# Tuning a nanobody against an archaeal OB domain

The target is an OB domain-containing protein from Archaea, possibly one domain of a longer chain. The site spans several β-strands and nearby loops, mixing aromatic and charged side chains.

Target sequence: MKAKDLRAESKVDSIELTVTSKGEVREFSSRSGAVGKVCDCKVKDADGDELQVTLWNEEIERVQANDRIRISNGWVREWRGNLQVSAGRYGRLEVLK

Starting nanobody (VHH): QVQLQESGGGLVQAGGSLRLSCKASGIDFEVSEVTWYRQAPGKERELVALINVFGDTYTVDSVKGRFTISRDNVQNTVYLEMNNLKPEDTAVYYCNAFDSLEAVAYWGQGTQVTVSS

Predicted starting complex, target first:
Amino acid sequence: MKAKDLRAESKVDSIELTVTSKGEVREFSSRSGAVGKVCDCKVKDADGDELQVTLWNEEIERVQANDRIRISNGWVREWRGNLQVSAGRYGRLEVLK
Amino acid sequence: QVQLQESGGGLVQAGGSLRLSCKASGIDFEVSEVTWYRQAPGKERELVALINVFGDTYTVDSVKGRFTISRDNVQNTVYLEMNNLKPEDTAVYYCNAFDSLEAVAYWGQGTQVTVSS
Repeated sequence: MKAKDLRAESKVDSIELTVTSKGEVREFSSRSGAVGKVCDCKVKDADGDELQVTLWNEEIERVQANDRIRISNGWVREWRGNLQVSAGRYGRLEVLK
Repeated sequence: QVQLQESGGGLVQAGGSLRLSCKASGIDFEVSEVTWYRQAPGKERELVALINVFGDTYTVDSVKGRFTISRDNVQNTVYLEMNNLKPEDTAVYYCNAFDSLEAVAYWGQGTQVTVSS
């Protein structure tokens, strides 16, 4: 799939992306003591179309700027007019060599 | 078991106001991204407003200045305050919660909002 095929609030079977930059890592917590981390990355597909990938928790350390990644069984979300893709619990984020 | 229950919909005259609520069980809204969507008959579902895990909010241009999303972490509830309602706001409004820890999205059943002219 390519960026132009994506729809907000829908699944992504498979998409390959190049990370152009990593954003700031931000932490969040609940009163029950759960802690998580999030990092938004700018990415491009093979056609040069820009979008964002959201990295959650341990994914953040696995991905660096200029990496090629594949997201399988991902989820698409809209934020401020931009599409964001994340792998989620049932998806997979793979760093391509 | 995760459940999202929307409430607060109904029939209102143009220019009126409604407050929608989305109350959750089995999921913690404090670590969720919560989104209000709406779908009018014969149209695609569209995003209306979102609140992220940090409390930052986003609303689409068509409702900006009229709709406000907020969260009460103690009540595990997200609200959509809708003011100056117009007939084109008529739709079923849905709550969507993205659990940021499990990275799984959940949907509510929807609540009907009808704005008469």

Numbering runs sequentially along each chain, without an antibody scheme. None of these binders has been made or tested, and all structures and binding effects are predictions.

Substitutions always refer to the binder. Each mutant is built from the incumbent, the best design so far, and its substitutions are kept only if it comes out ahead. The first incumbent is the starting nanobody, which the prediction cannot place reliably on the target.

## 1. E30Q + V53A

Q: E30 in CDR1 and V53 in CDR2 have no dependable contacts. What does E30Q + V53A do?

A: Predicted affinity decreases. The mutant loses a charge and some hydrophobic bulk, but its placement is also uncertain, so contacts offer no explanation.

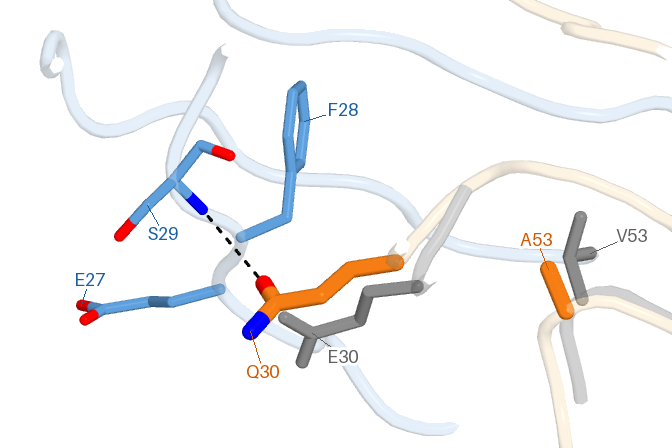
E30Q + V53A near target E27, F28 and S29, with the old binder laid onto the new pose (old side chains gray, new orange, target residues blue). Each close-up shows one of several predicted models, with close polar atoms joined by dashes; a bond that most other predictions lack is treated as absent in the text.

## 2. Y58R + N96S

Q: Neither Y58 in CDR2 nor N96 in CDR3 has an established partner. How does Y58R + N96S fare?

A: It is predicted to impair binding. With the pose still unresolved, neither the added positive charge nor the smaller serine can be blamed.

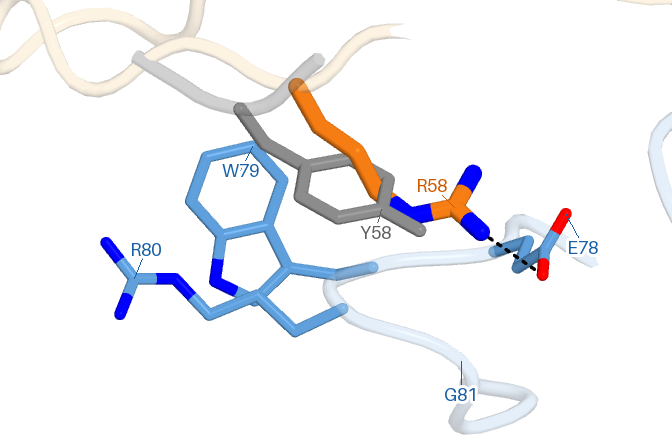
Y58R beside target E78, W79 and R80.

## 3. E30S + E102D

Q: E30S + E102D shortens acidic residues in CDR1 and CDR3, neither with known contacts. What follows?

A: Predicted affinity barely moves, and no trustworthy pose emerges.

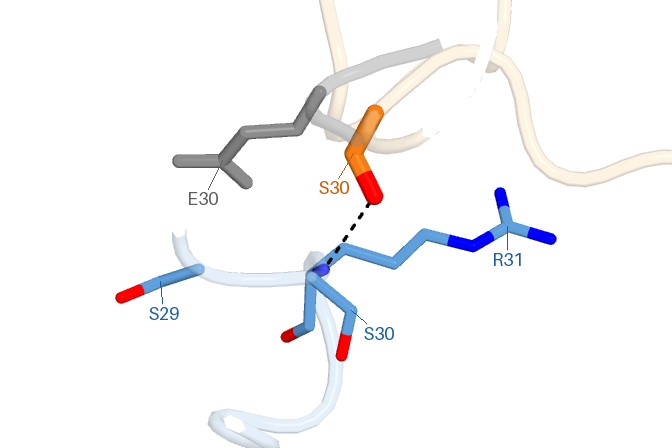
E30S beside target S29, S30 and R31.

## 4. N52S + F54I

Q: N52S + F54I shrinks two CDR2 residues whose partners are undefined. What is the effect?

A: The mutant comes out behind in the prediction. It gives up an aromatic ring, but without a settled pose the cause remains open.

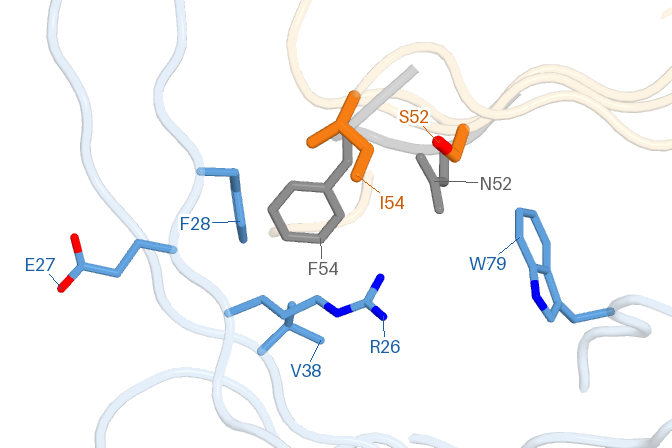
N52S + F54I near target R26, F28, V38 and W79.

## 5. D56E + A103L

Q: D56E + A103L lengthens side chains in CDR2 and CDR3, again without known contacts. What happens?

A: It is predicted to boost binding greatly and becomes the incumbent, now with a well-defined pose. Binder E56 forms a salt bridge with target R26 and rests against target W79. Binder L103 nestles against target W56, G88 and R89, sharing a backbone hydrogen bond with the last. Longer reach may anchor both loops, though their contributions cannot be separated.

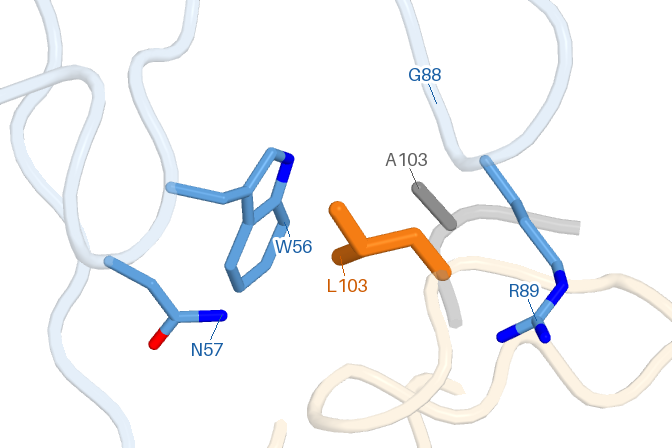
A103L among target W56, N57, G88 and R89.

## 6. E33W

Q: E33 in CDR1 forms a salt bridge with target R77. How does E33W compare?

A: Predicted affinity decreases. The tryptophan lies against target R77, E78, W79 and Q84, while binder V104 loses touch with target Y90. In this largely polar spot, the ring probably fails to repay the lost charge pair.

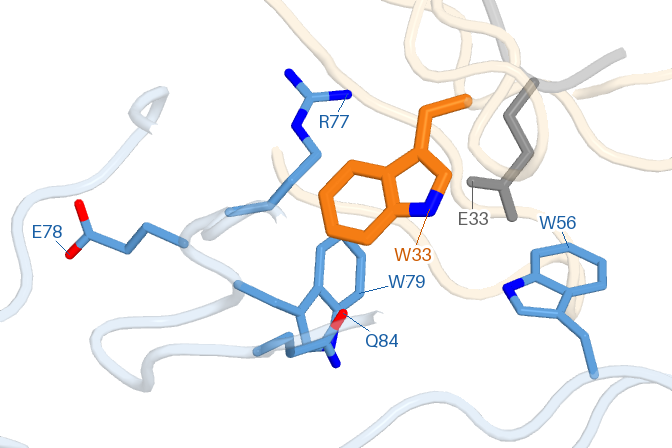
E33W with target R77, E78, W79 and Q84.

## 7. E30L + F54P

Q: Binder E30 touches target S30 and holds target R31 by a salt bridge and a hydrogen bond. Binder F54 lies across target R26, E27, F28 and V38. What does E30L + F54P do?

A: It is predicted to diminish binding sharply. The leucine keeps only target S30, and the proline just grazes target R26. Binder D28 picks up target R31, so the lost aromatic packing may be the greater cost.

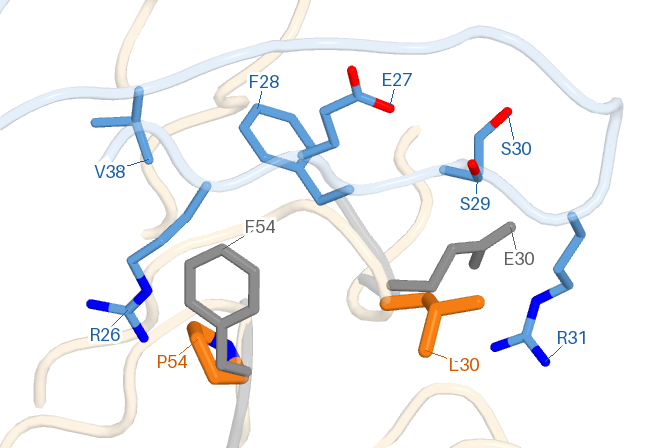
E30L + F54P with target R26, F28, S30, R31 and V38.

## 8. E102V

Q: E102 in CDR3 pairs with the charge of target R89. What comes of E102V?

A: Predicted affinity is essentially unchanged, so the incumbent stays. Valine hardly reaches target R89, while elsewhere binder E44 pairs with target R7. The original salt bridge seems dispensable, or its loss is offset.

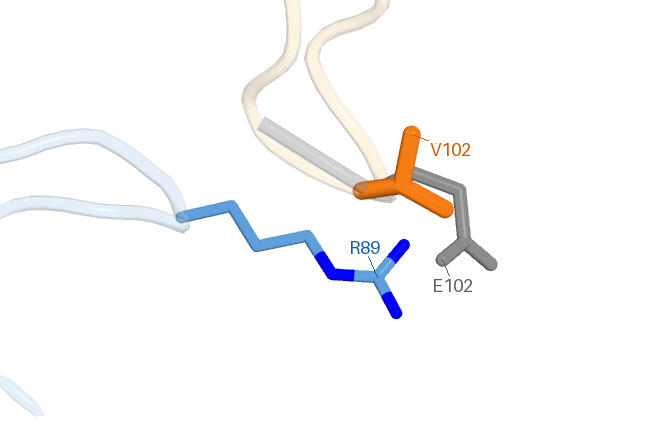
E102V beside target R89.

## 9. F54S

Q: The ring of binder F54 covers target R26, E27, F28 and V38. What happens with F54S alone?

A: Predicted affinity decreases steeply, and the binder can no longer be placed reliably. This single substitution suggests that the ring is an anchor: a small, polar serine cannot cover the same stretch of strand.

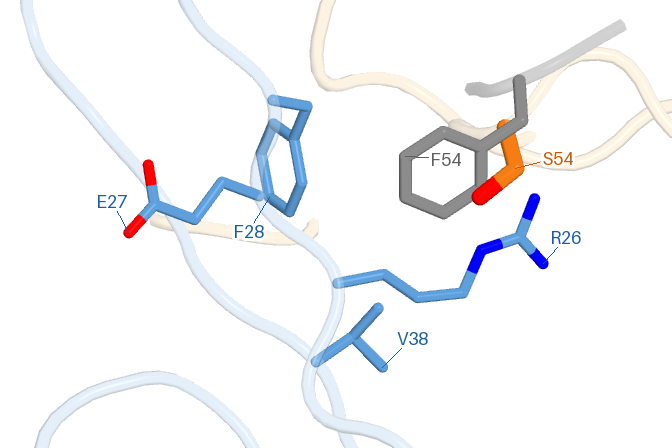
F54S laid onto the earlier design's pose, with target R26, E27, F28 and V38.

## 10. L101I

Q: L101 in CDR3 leans on target F28. Does L101I change anything?

A: The prediction puts it about level with the incumbent, which remains. Isoleucine keeps target F28 and adds target A34 and V35. Either hydrophobic shape appears to serve, and extra contacts need not bring a gain.

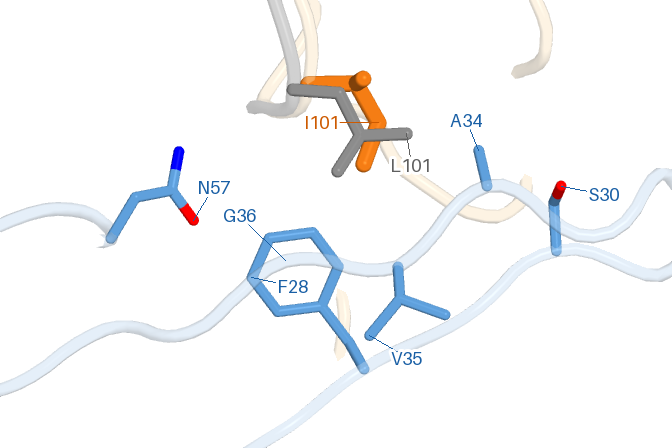
L101I near target F28, A34 and V35.

## 11. T57I

Q: T57 in CDR2 has a backbone hydrogen bond to target R80. How does T57I fare?

A: Predicted binding holds steady, and the substitution is dropped. Isoleucine only brushes target W79 and R80, without the hydrogen bond, which suggests that this bond contributes little.

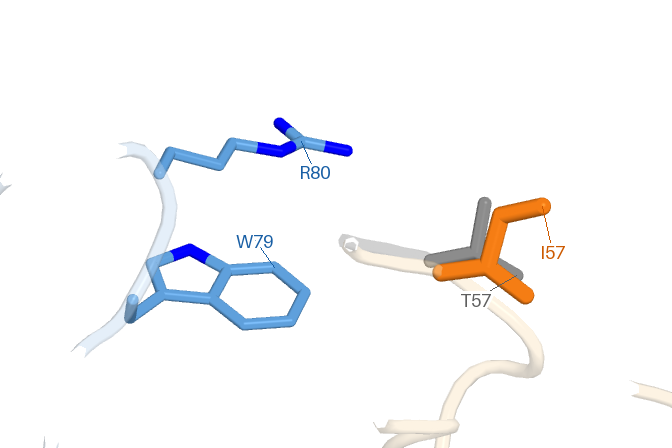
T57I beside target W79 and R80.

## 12. E56K + Y58L

Q: Binder E56 pairs with target R26 and touches target W79. Binder Y58 lies along target E78, W79 and R80, hydrogen-bonding to the glutamate. What does E56K + Y58L do?

A: The pair is predicted to impair binding. Lysine keeps only target W79, and leucine only target R80. The pose shifts, and binder E30 releases target R31. Both a positive charge near target R26 and the missing tyrosine are plausible causes.

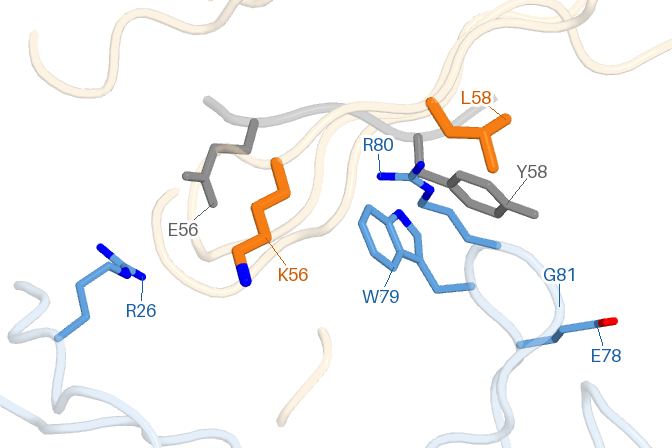
E56K + Y58L with target R26, E78, W79 and R80.

## 13. D28S + F54Q

Q: D28 in CDR1 skims target S30 and R31, while binder F54 covers target R26, E27, F28 and V38. What follows from D28S + F54Q?

A: The mutant falls far behind in the prediction and has no dependable pose. As with F54S, a polar residue replaces the ring, which is the likelier cause, though D28S may contribute.

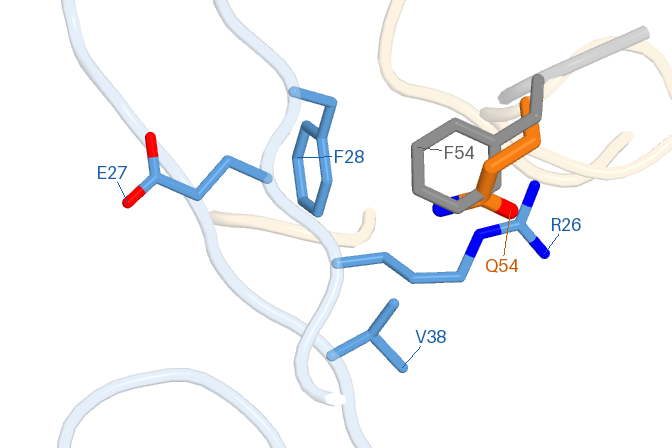
F54Q laid onto the earlier design's pose, with target R26, E27, F28 and V38.

## 14. T57W + Y58L

Q: Binder T57 hydrogen-bonds to target R80, and its neighbor Y58 engages target E78, W79 and R80. How does T57W + Y58L compare?

A: A large decrease in affinity is predicted. Tryptophan keeps the backbone bond, but leucine loses target E78. Once more the pose moves and binder E30 lets go of target R31. Y58L is common to both shifted mutants, hinting that the tyrosine helps orient the binder.

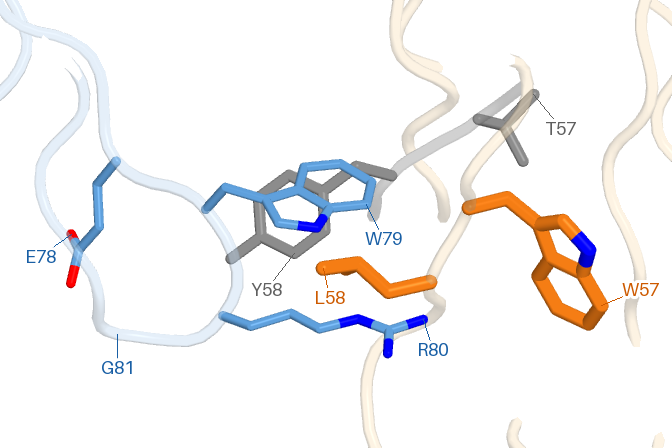
T57W + Y58L beside target E78, W79 and R80.

## 15. E33W + S100A

Q: Binder E33 pairs with target R77, and S100 in CDR3 touches target F28 and W56. What does E33W + S100A do?

A: It is predicted to improve binding and becomes the incumbent. Binder W33 now settles against hydrophobic target F28, V38 and W56. Alanine keeps the serine's contacts and adds a backbone hydrogen bond to target N57. Since E33W alone came out behind, the smaller alanine may let the ring reach a better site. S100A is not tried alone.

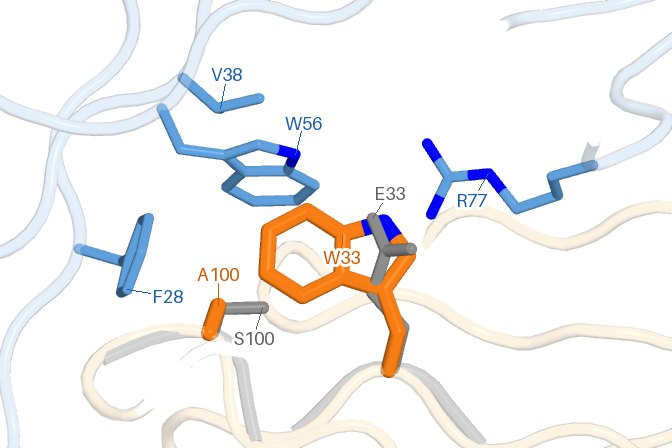
E33W + S100A with target F28, V38, W56 and R77.

## 16. Y58F + F98Y

Q: Binder Y58 hydrogen-bonds to target E78, and F98 in CDR3 rests on target W56. Y58F + F98Y removes one hydroxyl and adds another. What results?

A: Predicted affinity decreases markedly. Both rings keep their packing partners, but the hydrogen bond disappears, and binder L47 and L50 lose target E78 and R77, respectively. The missing hydroxyl may loosen this edge, or the added one may suit its hydrophobic neighbor poorly.

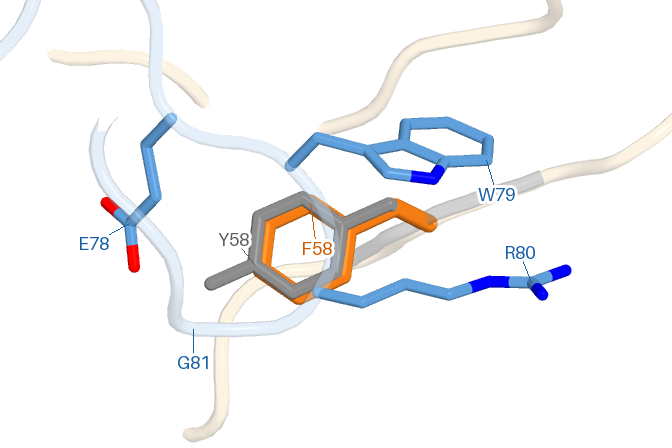
Y58F beside target E78, W79 and R80.

## 17. E30S + L103P

Q: Binder E30 grips target S30 and R31, while binder L103 fits against target W56, G88 and R89. How does E30S + L103P fare?

A: It is predicted to impair binding severely. Serine makes only glancing contact. Proline keeps the backbone bond to target R89 but no longer packs against it, and binder L50 and Y58 lose target R77 and E78. Weakening two separate footholds may unsettle the wider interface.

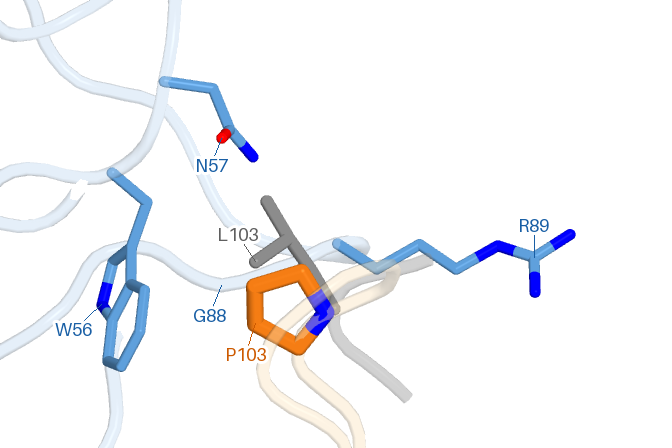
L103P with target W56, G88 and R89.

## 18. V31L + F98L

Q: V31 in CDR1 touches target F28, S29 and S30, and binder F98 touches target W56. What is the effect of V31L + F98L?

A: The mutant is predicted to diminish binding. Both leucines keep the same partners, so the contacts do not explain the loss. Perhaps target W56 prefers a flat ring beside it.

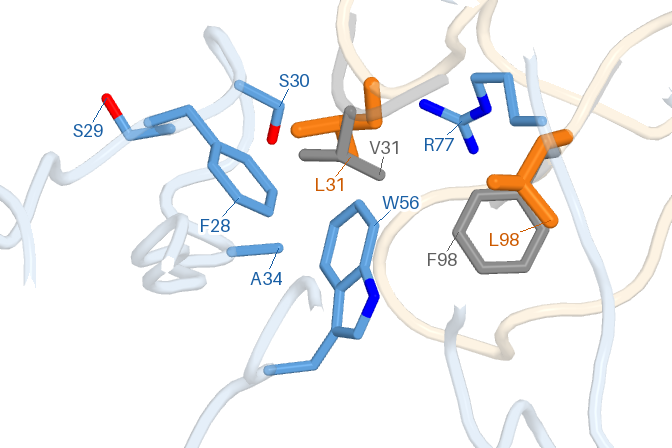
V31L + F98L with target F28, S29, S30 and W56.

## 19. E30Y

Q: Binder E30 touches target S30 and makes a salt bridge and a hydrogen bond with target R31. What does E30Y do?

A: Predicted affinity increases, making this mutant the incumbent. Tyrosine lies against target S30 and R31, and binder D28 takes over the polar bonds to that arginine, although binder L101 loses target F28. The gain probably comes from adding a broad ring while a neighbor supplies the negative charge.

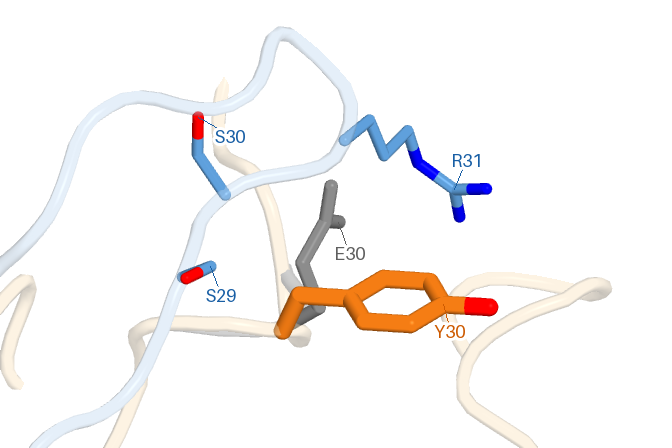
E30Y beside target S29, S30 and R31.

## The resulting design

The best design overall carries E30Y + E33W + D56E + S100A + A103L. It has a well-defined modelled interface and comes out far ahead of the starting nanobody in the prediction.

Final sequence: QVQLQESGGGLVQAGGSLRLSCKASGIDFYVSWVTWYRQAPGKERELVALINVFGETYTVDSVKGRFTISRDNVQNTVYLEMNNLKPEDTAVYYCNAFDALELVAYWGQGTQVTVSS

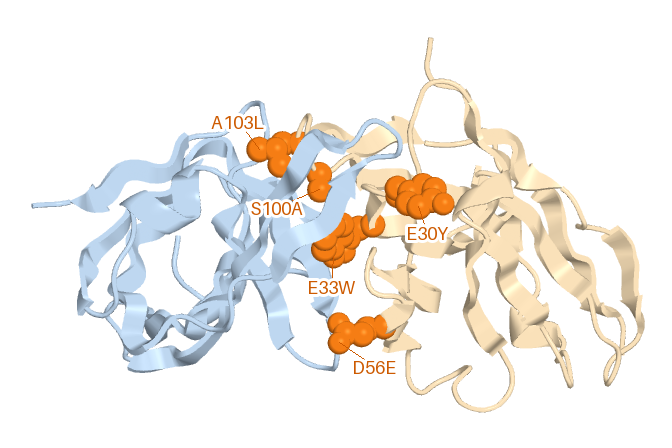
The final complex, with the target pale blue, the binder pale orange and side chains that differ from the start as orange spheres.

## What this target wants from a binder

The predictions favor aromatic and hydrophobic cover for target F28, V38 and W56. Binder F54 is the clearest anchor. Binder W33 helps in combination with a small A100, while F98 and L103 also meet target W56.

Around that patch, the favored design offers acidic partners to arginines: binder E56 for target R26, and binder D28, alongside the Y30 ring, for target R31. Tyrosine at binder position 58 supplies both a ring for target W79 and R80 and a hydroxyl for target E78. Binder positions 57, 101 and 102 tolerate the single substitutions tried.

The predictions argue against losing the F54 ring or introducing W33 without A100. Less conclusively, because the evidence comes from paired substitutions, they disfavor replacing binder Y58 or F98, a positive charge at binder position 56, and proline at 103.